# Side-chain replacements in a minibinder against a streptococcal 2'-5' RNA ligase family protein

The starting design is a 64-residue minibinder with three helices and one strand, modelled against a 2'-5' RNA ligase family protein from Streptococcus.

Target sequence: MSDNGLSDYAYEVKNREPHLTLASLEKLDLATIQSIMKKLSVHYAPIKLNISSISSFLGSPIITLNPVKTLELTAFHADLHGKISNYIAPFSAYLPQYWVPHLTLANRVAEDKLASAYFHCLYHCPPISGQLTGIKLIKIGNGQVEDIYEVPLKMV

Starting design: MSEKELSDKEILEKFFKFLSGKAPYSPDEEEEAEKAKDNGEIIRLKAYFRLSKESKEKLEKKIQ

Modelled complex:
């Protein structure tokens, strides 16, 4: 019996770039969210990330990369949440007071394998730098990840 | 079909290929898709991340 929890689902959604989750919306007003995204696009340049640590979340079988939570990143995320507050669940883990920015290296790692996988990643993952270059609205449902809308961070 | 379990090296290499744009992969999206099977839709705003040229070169050397 196979467990499709680790299937190639992401492979079926072609050209997915690495993402960092900014917010989870409980409802969508597409025209309003698109307008907000366009405003952010012209107001912010790409946001530099520096990553020199890996982590996990308490009680979770996950390995993450954790960027430095700079003032610039924090201000962008808070501004976004201020603009979309009407669409956010009241206890979302992505709210500014709870948010731990991360890229997920691996999730659902087997309990008896997590320590070895973590140590291997710690020893073999070099420090990484890069930029957040845009924001993307996605909908996940019906076994699919659907890209709805995206804007670059281009400050014009 | 037999269960496939990735070695520690394979886990990291899969992630490096993803960060470098050489292969699709997103354990967050896999987890999100699994949750969506239970009931309804998940709507997310995500920022997409692009490696610096220097970091992409470092990761590509480690994939060999």
């Amino acid at each position: 019996m196979s467990d499709n929890g680790l299937s190639d689902y992401a492979y079926e959604v072609k050209n997915r770039e690495p993402h960092l989750t900014l917010a989870s919306l409980e409802k969508l007003d597409l025209a309003t969210i698109q307008s907000i995204m366009k405003k952010l696009s012209v107001h912010y340049a790409p946001i530099k990330l520096n990553i020199s640590s890996i982590s996990s979340f308490l009680g979770s079988p996950i390995i993450t990369l954790n960027p430095v939570k700079t003032l610039e990143l924090t201000a962008f995320h808070a501004d976004l949440h201020g603009k979309i507050s009407n669409y956010i669940a009241p206890f979302s883990a992505y709210l500014p007071q709870y948010w731990v920015p991360h890229l997920t290296l691996a999730n659902r790692v087997a309990e008896d394998k997590l320590a070895s996988a973590y140590f291997h990643c710690l020893y073999h993952c070099p420090p990484i730098s890069g930029q957040l270059t845009g924001i993307k609205l996605i909908k996940i449902g019906n076994g699919q990840v659907e890209d709805i809308y995206e804007v670059p961070l281009k400050m014009v | 079909m037999s269960e496939k379990e990735l070695s520690d090296k394979e886990i990291l290499e899969k992630f490096f290929k993803f960060l470098s744009g050489k292969a699709p992969y997103s354990p967050d999206e896999e987890e999100e898709a699994e949750k969506a099977k239970d009931n309804g839709e998940i709507i997310r705003l995500k920022a997409y991340f692009r490696l610096s040229k220097e970091s992409k070169e470092k990761l590509e050397k480690k994939i060999q």

The binder's strand, residues 42 to 50, pairs through its backbone with target segments 18 to 25 and 131 to 140. Its first helix lies against target Leu105 and the helix bearing His120, its second near target Arg16, Thr104 and Ile140, and its third along target residues 126 to 129. All structures and outcomes here are computed predictions, untested by experiment. Each mutant is compared with the parent sequence, the best design up to that point, and replacements always refer to the binder.

(1) The first mutant combines Met1Trp, Phe18Leu and Pro27Asp. Met1 has no lasting contact, Phe18 rests on target Glu17 and Pro18, and Pro27 on target Thr104 and Ala106. All told, this variant is predicted to bind more weakly. The binder shifts, with Leu18 moving to target Leu105 and Asp27 hydrogen-bonding to target His19. The smaller leucine and the loss of the rigid proline may both loosen the original fit.

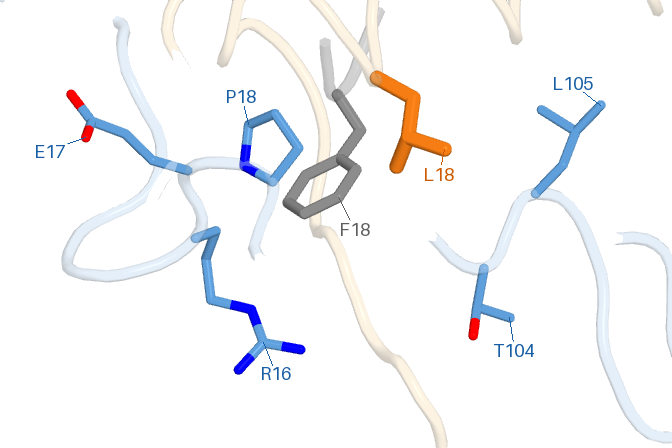
Phe18Leu near target Glu17, Pro18 and Leu105, with the old side chain gray, the new one orange and target residues blue. The close-ups each come from a single predicted structure, whose polar contacts are dashed; a bond that most other predictions lack is treated as absent in the text.

(2) Tyr25Gly accompanies Ile43Ser and Leu45Tyr. Tyr25 hydrogen-bonds to the backbone of target Leu105, Ile43 lies against target Leu25 and Leu28, and Leu45 sits among target Leu25, Met37 and Leu80. With these replacements, predicted affinity falls sharply. The binder adopts another pose, in which Tyr45 takes over the backbone pairing with target Leu25. Changing both hydrophobic strand residues together may let the strand slip out of register.

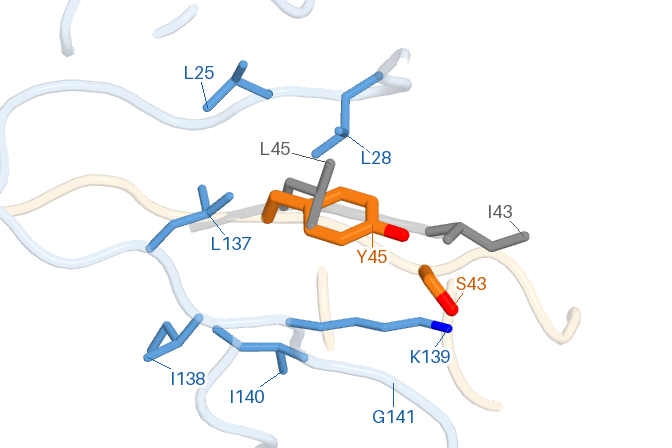
Leu45Tyr and Ile43Ser near target Leu25, Leu28 and Lys139, with the parent binder overlaid on the new pose.

(3) This mutant carries Lys9Tyr, Leu12Phe, Phe16Tyr and Gly40His. Leu12 nestles among target Leu105, His120, Cys121 and His124, Phe16 covers target Cys125 and Pro126, and the other two only graze the target. The predicted classification is affinity-reducing. The pose shifts, Phe12 merely brushes target His124, and Tyr16 loses contact, suggesting that this surface accommodates the larger side chains poorly.

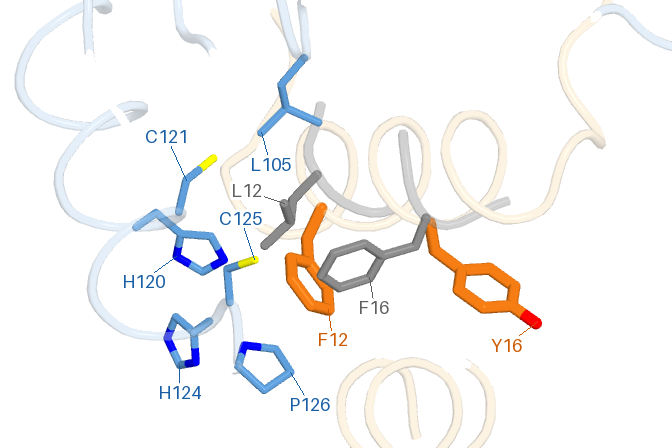
Leu12Phe and Phe16Tyr near target His120, His124, Cys125 and Pro126.

(4) Ile11Tyr, Glu34Asp, Gly40Tyr and Ala47Val come together. The first three positions are peripheral, while Ala47 faces target Leu22 and Leu132. The variant is expected to bind more weakly. Yet Val47 adds packing with target Leu20, Phe76 and Ile135, Tyr11 settles on target Leu105, and Asp34 forms a salt bridge with target Arg108. Binder Asp8 loses its bonds to target Lys113 and Ser116, but the contacts offer no clear explanation.

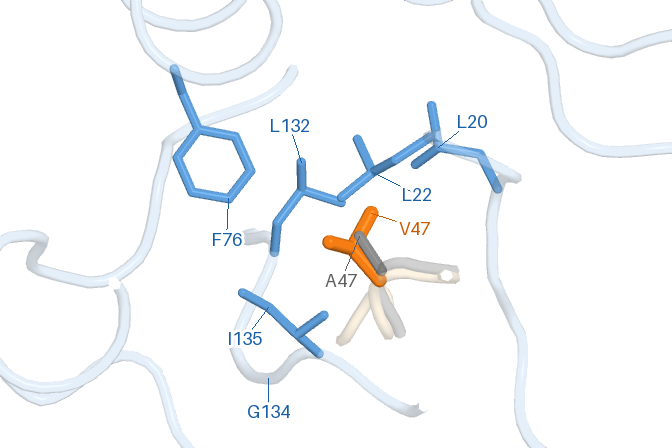
Ala47Val among target Leu20, Leu22, Phe76 and Leu132.

(5) The replacements are Asp8Tyr, Phe16Leu and Glu30Tyr. Asp8 bonds to target Lys113 and Ser116, Phe16 covers target Cys125 and Pro126, and Glu30 hardly reaches the target. Affinity will probably decrease, according to the prediction. Tyr8 lies on target His120 and His124, Leu16 loses contact, and binder Leu12 leaves target Leu105 and His120. The first helix seems less well seated.

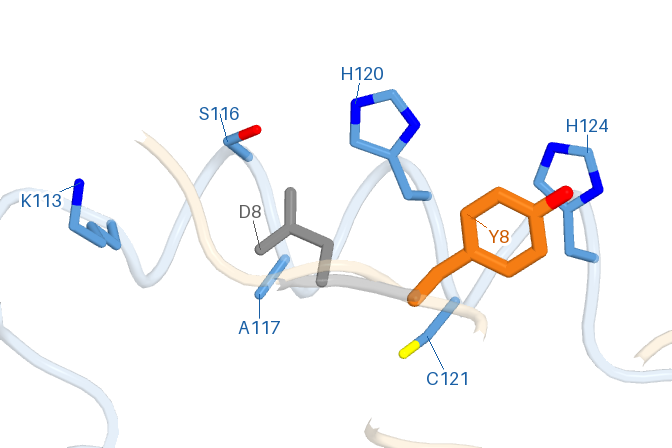
Asp8Tyr near target Lys113, Ser116, His120 and His124.

(6) Ile11Trp and Lys58Leu join Ile43Val and Leu45Tyr. Ile11 skims target Leu105, Lys58 hydrogen-bonds to the backbone of target Pro127, and Ile43 and Leu45 flank target Leu25. This mutant is classed as affinity-reducing in the model. The strand stays in register this time, and Tyr45 reaches target Ile33 and Ile84, so tyrosine alone need not dislodge it. Crowding around the ring, or the lost Lys58 bond, may offset the added packing.

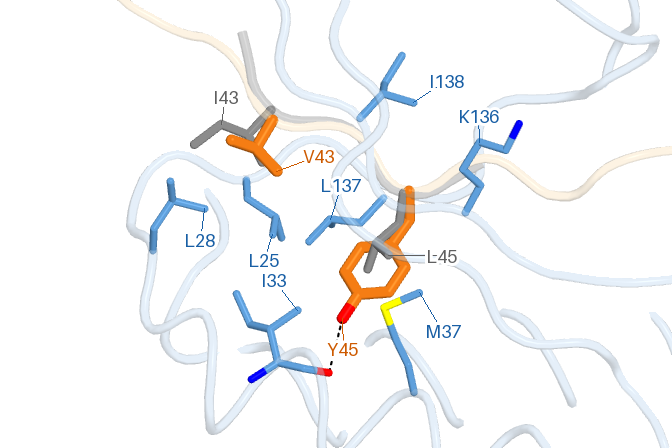
Leu45Tyr and Ile43Val near target Leu25, Ile33 and Met37.

(7) This mutant combines Asp28Glu, Glu31Asp, Leu45Ile and Tyr48Arg. Asp28 hydrogen-bonds to target Thr104, Glu31 grazes target Asn107, Leu45 occupies the pocket at target Met37, and Tyr48 lies against target Glu17 and Glu150. Overall, it is predicted to bind more strongly, and it becomes the parent sequence. Arg48 forms salt bridges with both glutamates, Asp31 engages target Asn107 and Arg108, and Glu28 hydrogen-bonds to target Thr21, while Ile45 stays in the pocket. Better charge matching is a plausible cause, although no single replacement can be credited.

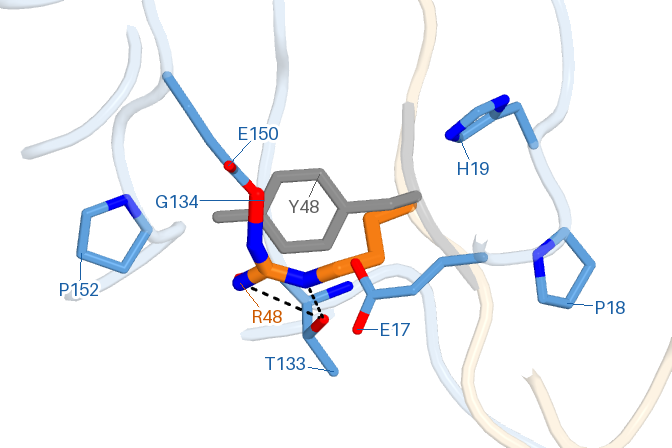
Tyr48Arg near target Glu17, Thr133 and Glu150.

(8) Ile11Thr, Leu19Val, Glu32Ala and Ile42Ala each shrink a side chain. Ile11 and Leu19 make only glancing contacts, while Glu32 and Ile42 press on target Ile140. Following these replacements, computed affinity decreases. Ala42 keeps its backbone pairing and some packing, but Ala32 scarcely reaches target Ile140. Thinner cover over that hydrophobic residue may contribute.

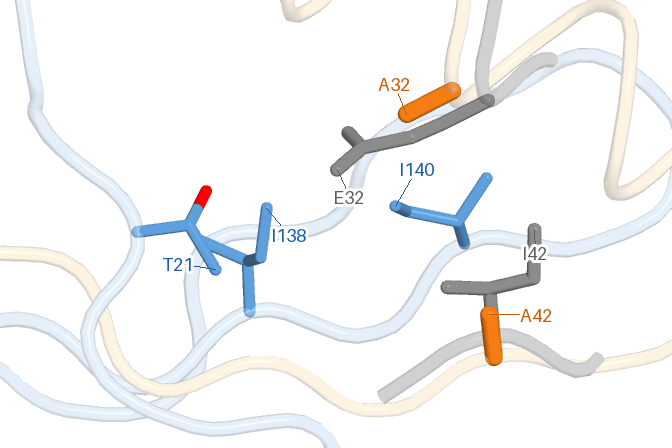
Ile42Ala and Glu32Ala near target Ile138 and Ile140.

(9) Ser26Phe, Glu29Trp, Ala36His and Ile42Phe each introduce a ring. Ser26 has no stable partner, Glu29 forms a salt bridge with target Arg16, and Ala36 and Ile42 contact target Ile140. The prediction is strongly affinity-reducing. Trp29 cannot supply the salt bridge, and neither His36 nor Phe42 lies against target Ile140. Lost charge pairing and poorly fitting bulk probably combine.

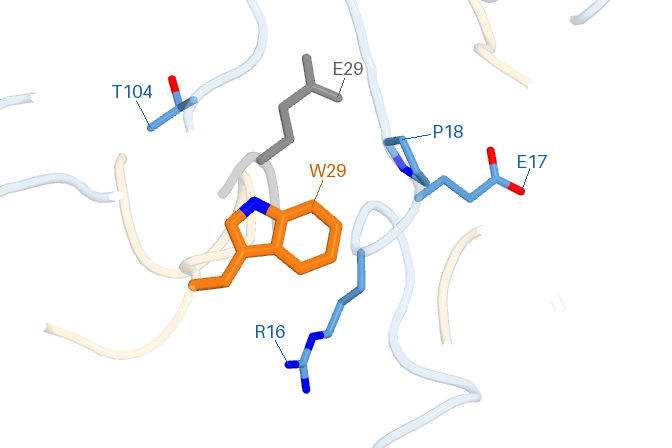
Glu29Trp near target Arg16, with the parent binder overlaid on the new pose.

(10) Phe15Leu, Glu30Phe, Lys46Tyr and Leu59Ala are made together. Phe15 rests on target Leu105, Lys46 on target His19, Thr21 and Ile138, and Leu59 on target Pro126, while Glu30 is free. Altogether, the variant is predicted to bind far more weakly. Tyr46 gains a hydrogen bond to target Glu17, but the pose shifts, Ala59 loses contact and binder Leu12 leaves target His120. Reduced hydrophobic bulk may unsettle the helices.

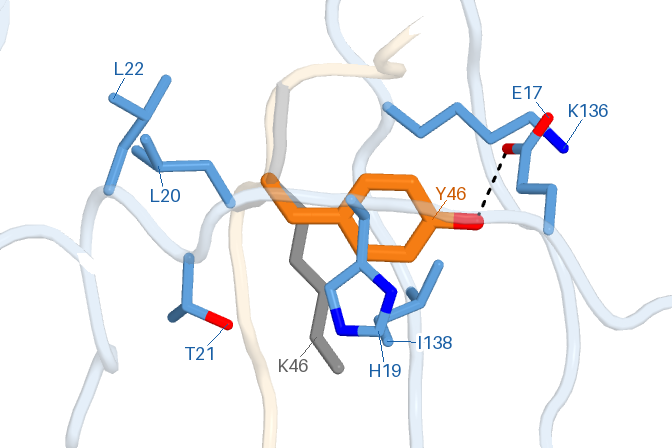
Lys46Tyr near target Glu17, His19 and Ile138.

(11) This mutant carries Leu19Lys, Tyr25Phe and Arg50Glu. Leu19 brushes target Pro18, Leu103 and Ile128, Tyr25 grazes target Arg16, and Arg50 forms a salt bridge with target Glu17. Affinity is expected to drop steeply. The pose shifts, Lys19 finds no partner, and Glu50 hydrogen-bonds to target Thr133 but loses the salt bridge. Placing a charge beside hydrophobic residues and reversing another near a glutamate could each be costly.

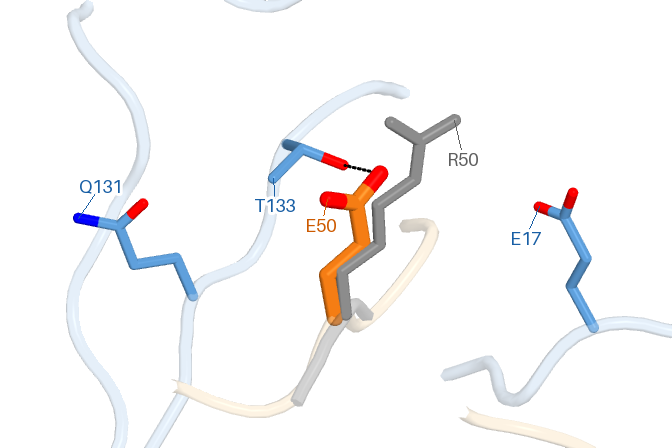
Arg50Glu near target Glu17, Gln131 and Thr133.

(12) The replacements are Lys22Leu, Ser26Arg and Lys46Asp. Lys22 skims target Asn15, Ser26 is free, and Lys46 lies across target His19, Thr21 and Ile138. The computed classification is affinity-reducing. In a shifted pose, Arg26 approaches target Arg108, where repulsion is likely. Asp46 leaves target Ile138 and hydrogen-bonds to target Thr21, apparently at the expense of binder Glu28.

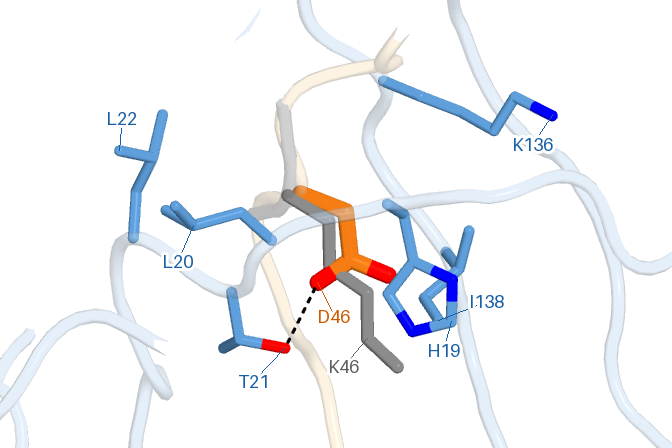
Lys46Asp near target His19, Thr21 and Ile138.

(13) Glu28Gln and Ile45Trp accompany Ser55Val and Lys58Leu. Glu28 hydrogen-bonds to target Thr21, Ser55 to target Ser129 and Lys58 to target Pro127, while Ile45 sits by target Met37 and Leu80. This variant is predicted to bind much more weakly. The pose changes, those hydrogen bonds vanish, and Trp45 pairs with target Leu25. Tryptophan may be too large for the pocket in the original register.

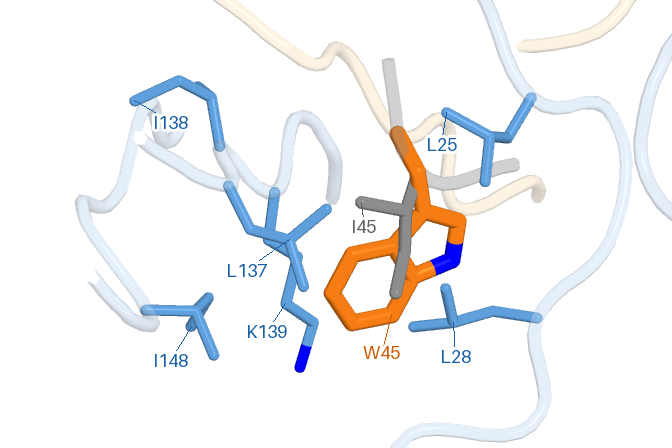
Ile45Trp near target Leu25, Leu28 and Leu137, with the parent binder overlaid on the new pose.

(14) This mutant combines Ser26Asp, Arg44Lys and Ser55Thr. Ser26 is free, Arg44 hydrogen-bonds to target Ser24 and Tyr94, and Ser55 to target Ser129. With these changes, predicted affinity stays about level, and the parent sequence is retained. Lys44 keeps the bond to target Tyr94 and Thr55 those to target Ser129, so the conserved charge and hydroxyl appear sufficient.

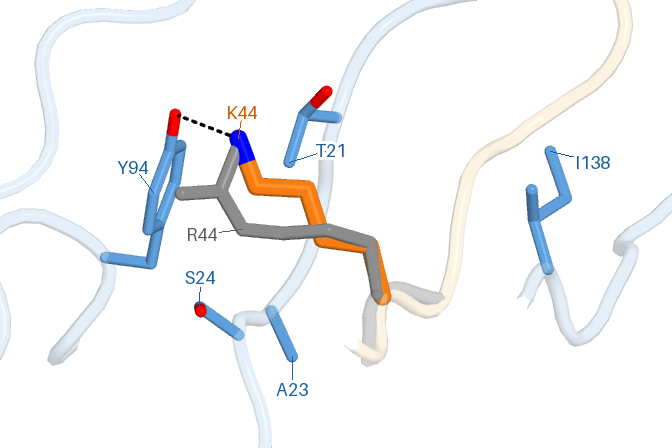
Arg44Lys near target Thr21, Ser24 and Tyr94.

(15) Glu28Asn, Glu41Ala and Arg44Gln each remove a charge. Glu28 bonds to target Thr21, Glu41 to target Lys139, and Arg44 to target Ser24 and Tyr94. The mutant is classed as affinity-reducing in the prediction. Asn28 moves to target Asn107, while Ala41 and Gln44 keep some packing. All three lose their side-chain bonds, which probably accounts for the decline.

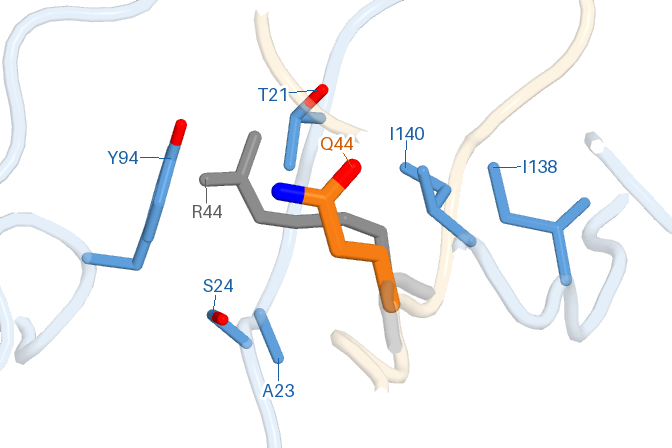
Arg44Gln near target Thr21, Ser24 and Tyr94.

(16) Lys9Tyr and Glu34Leu join Arg48His. Lys9 grazes target His120, Glu34 lies against target Arg108, and Arg48 bridges target Glu17 and Glu150. On balance, weaker binding is predicted. His48 hydrogen-bonds to both glutamates but, being mostly neutral, is probably a poorer partner than arginine. Leu34 also removes a negative charge beside target Arg108.

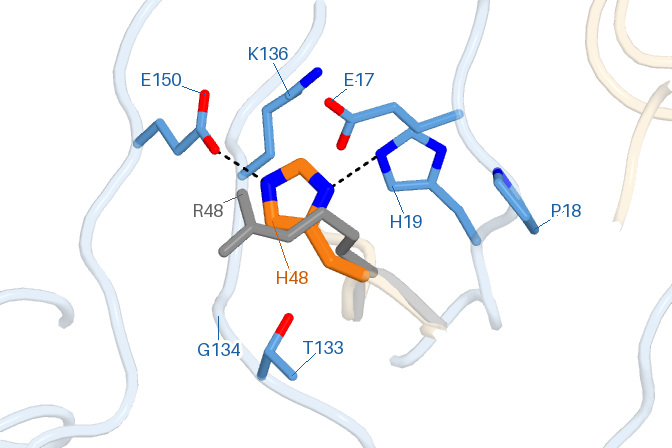
Arg48His near target Glu17, His19 and Glu150.

(17) The replacements are Leu19Met, Ala23Ser, Glu28Trp and Glu29Ile. Leu19 brushes target Pro18, Ala23 pairs with the backbone of target Arg16, and Glu28 and Glu29 bond to target Thr21 and Arg16 respectively. Modelled affinity decreases greatly. The pose shifts, carrying Met19 and Ser23 over to target His120, while Trp28 and Ile29 make little or no contact. The two glutamates probably help to position the second helix.

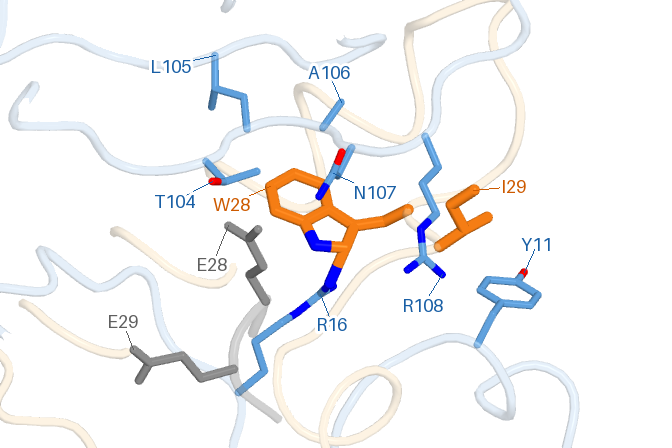
Glu28Trp and Glu29Ile near target Arg16 and Thr104, with the parent binder overlaid on the new pose.

(18) This mutant carries Asp8Pro, Glu41Asp and Arg44Lys. In the current parent sequence, Asp8 only leans on target His120, Glu41 forms a salt bridge with target Lys139, and Arg44 bonds to target Ser24 and Tyr94. The predicted classification is affinity-enhancing, and the mutant becomes the parent sequence. Pro8 contacts target Ser116, Ala117 and His120, Asp41 keeps the salt bridge, and Lys44 keeps the bond to target Tyr94. Proline suits the start of a helix and may seat it better. Arg44Lys also occurs in the neutral mutant 14, so the other replacements may matter more, though none is isolated.

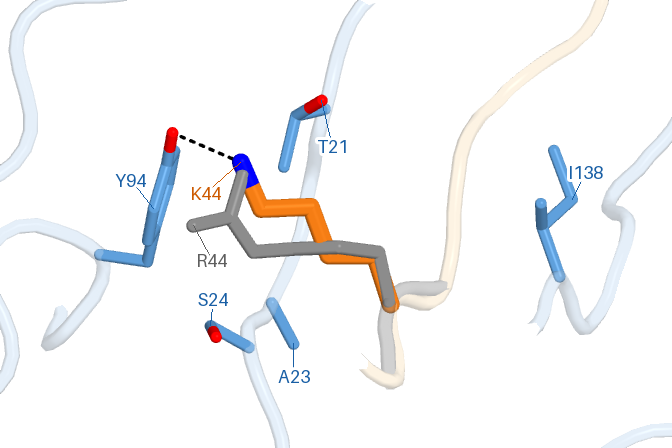
Arg44Lys beside target Thr21, Ser24 and Tyr94.

(19) Ser20Val, Ala47Gly and Ser55Thr come together. Ser20 is free, Ala47 faces target Leu22 and Leu132, and Ser55 hydrogen-bonds to target Ser129. All told, the variant is predicted to bind about as well as the parent sequence, which is retained. Gly47 loses its packing but still pairs with target Leu20, and Thr55 preserves the serine's bonds. Backbone pairing may matter more at position 47 than the methyl group.

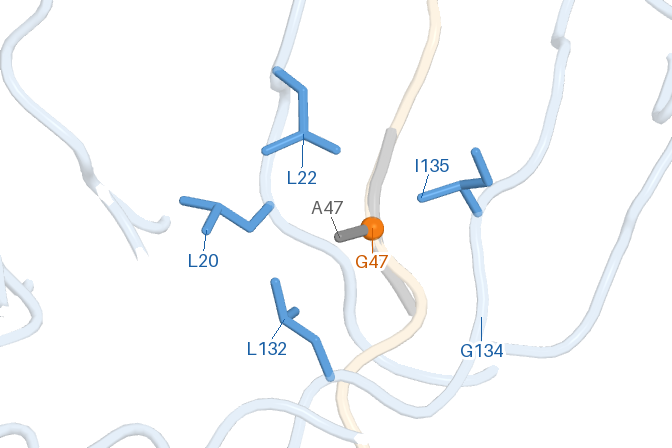
Ala47Gly near target Leu20, Leu22 and Leu132.

The best design is mutant 18, which has a confidently modelled interface and is predicted to bind more strongly than the starting design. It carries Asp8Pro, Asp28Glu, Glu31Asp, Glu41Asp, Arg44Lys, Leu45Ile and Tyr48Arg.

Final design: MSEKELSPKEILEKFFKFLSGKAPYSPEEEDEAEKAKDNGDIIKIKARFRLSKESKEKLEKKIQ

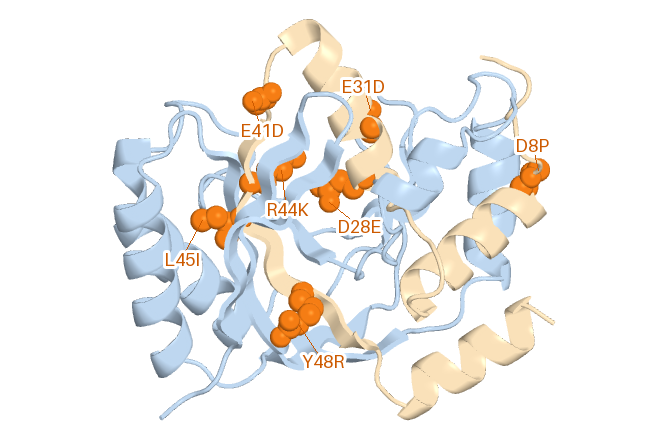
The final complex, with the target pale blue, the binder pale orange and side chains that differ from the start as orange spheres.

Because replacements always come in groups, the preferences at single positions are inferences. The predictions favor a strand held in register along target residues 18 to 25 and 131 to 140, with aliphatic side chains at binder positions 43 and 45 and a small one at 47. Binder Phe49, never varied, fills a hydrophobic site by target Leu103 and Leu132. On the first helix, they favor Pro8, Leu12, Phe15 and Phe16 against the surface formed by target Leu105 and residues 116 to 126.

Around this core, the predictions favor arginine at binder position 48 near target Glu17 and Glu150, lysine or arginine at 44 by target Tyr94, and a hydroxyl at 55 for target Ser129. Acidic side chains suit binder positions 28, 29, 31 and 41, facing target Thr21, Arg16, Arg108 and Lys139 respectively. The changes to avoid, as they recur in mutants with lower predicted affinity, are aromatic rings at 45, loss of these acidic groups, and replacement of the well-seated hydrophobic residues of the first helix.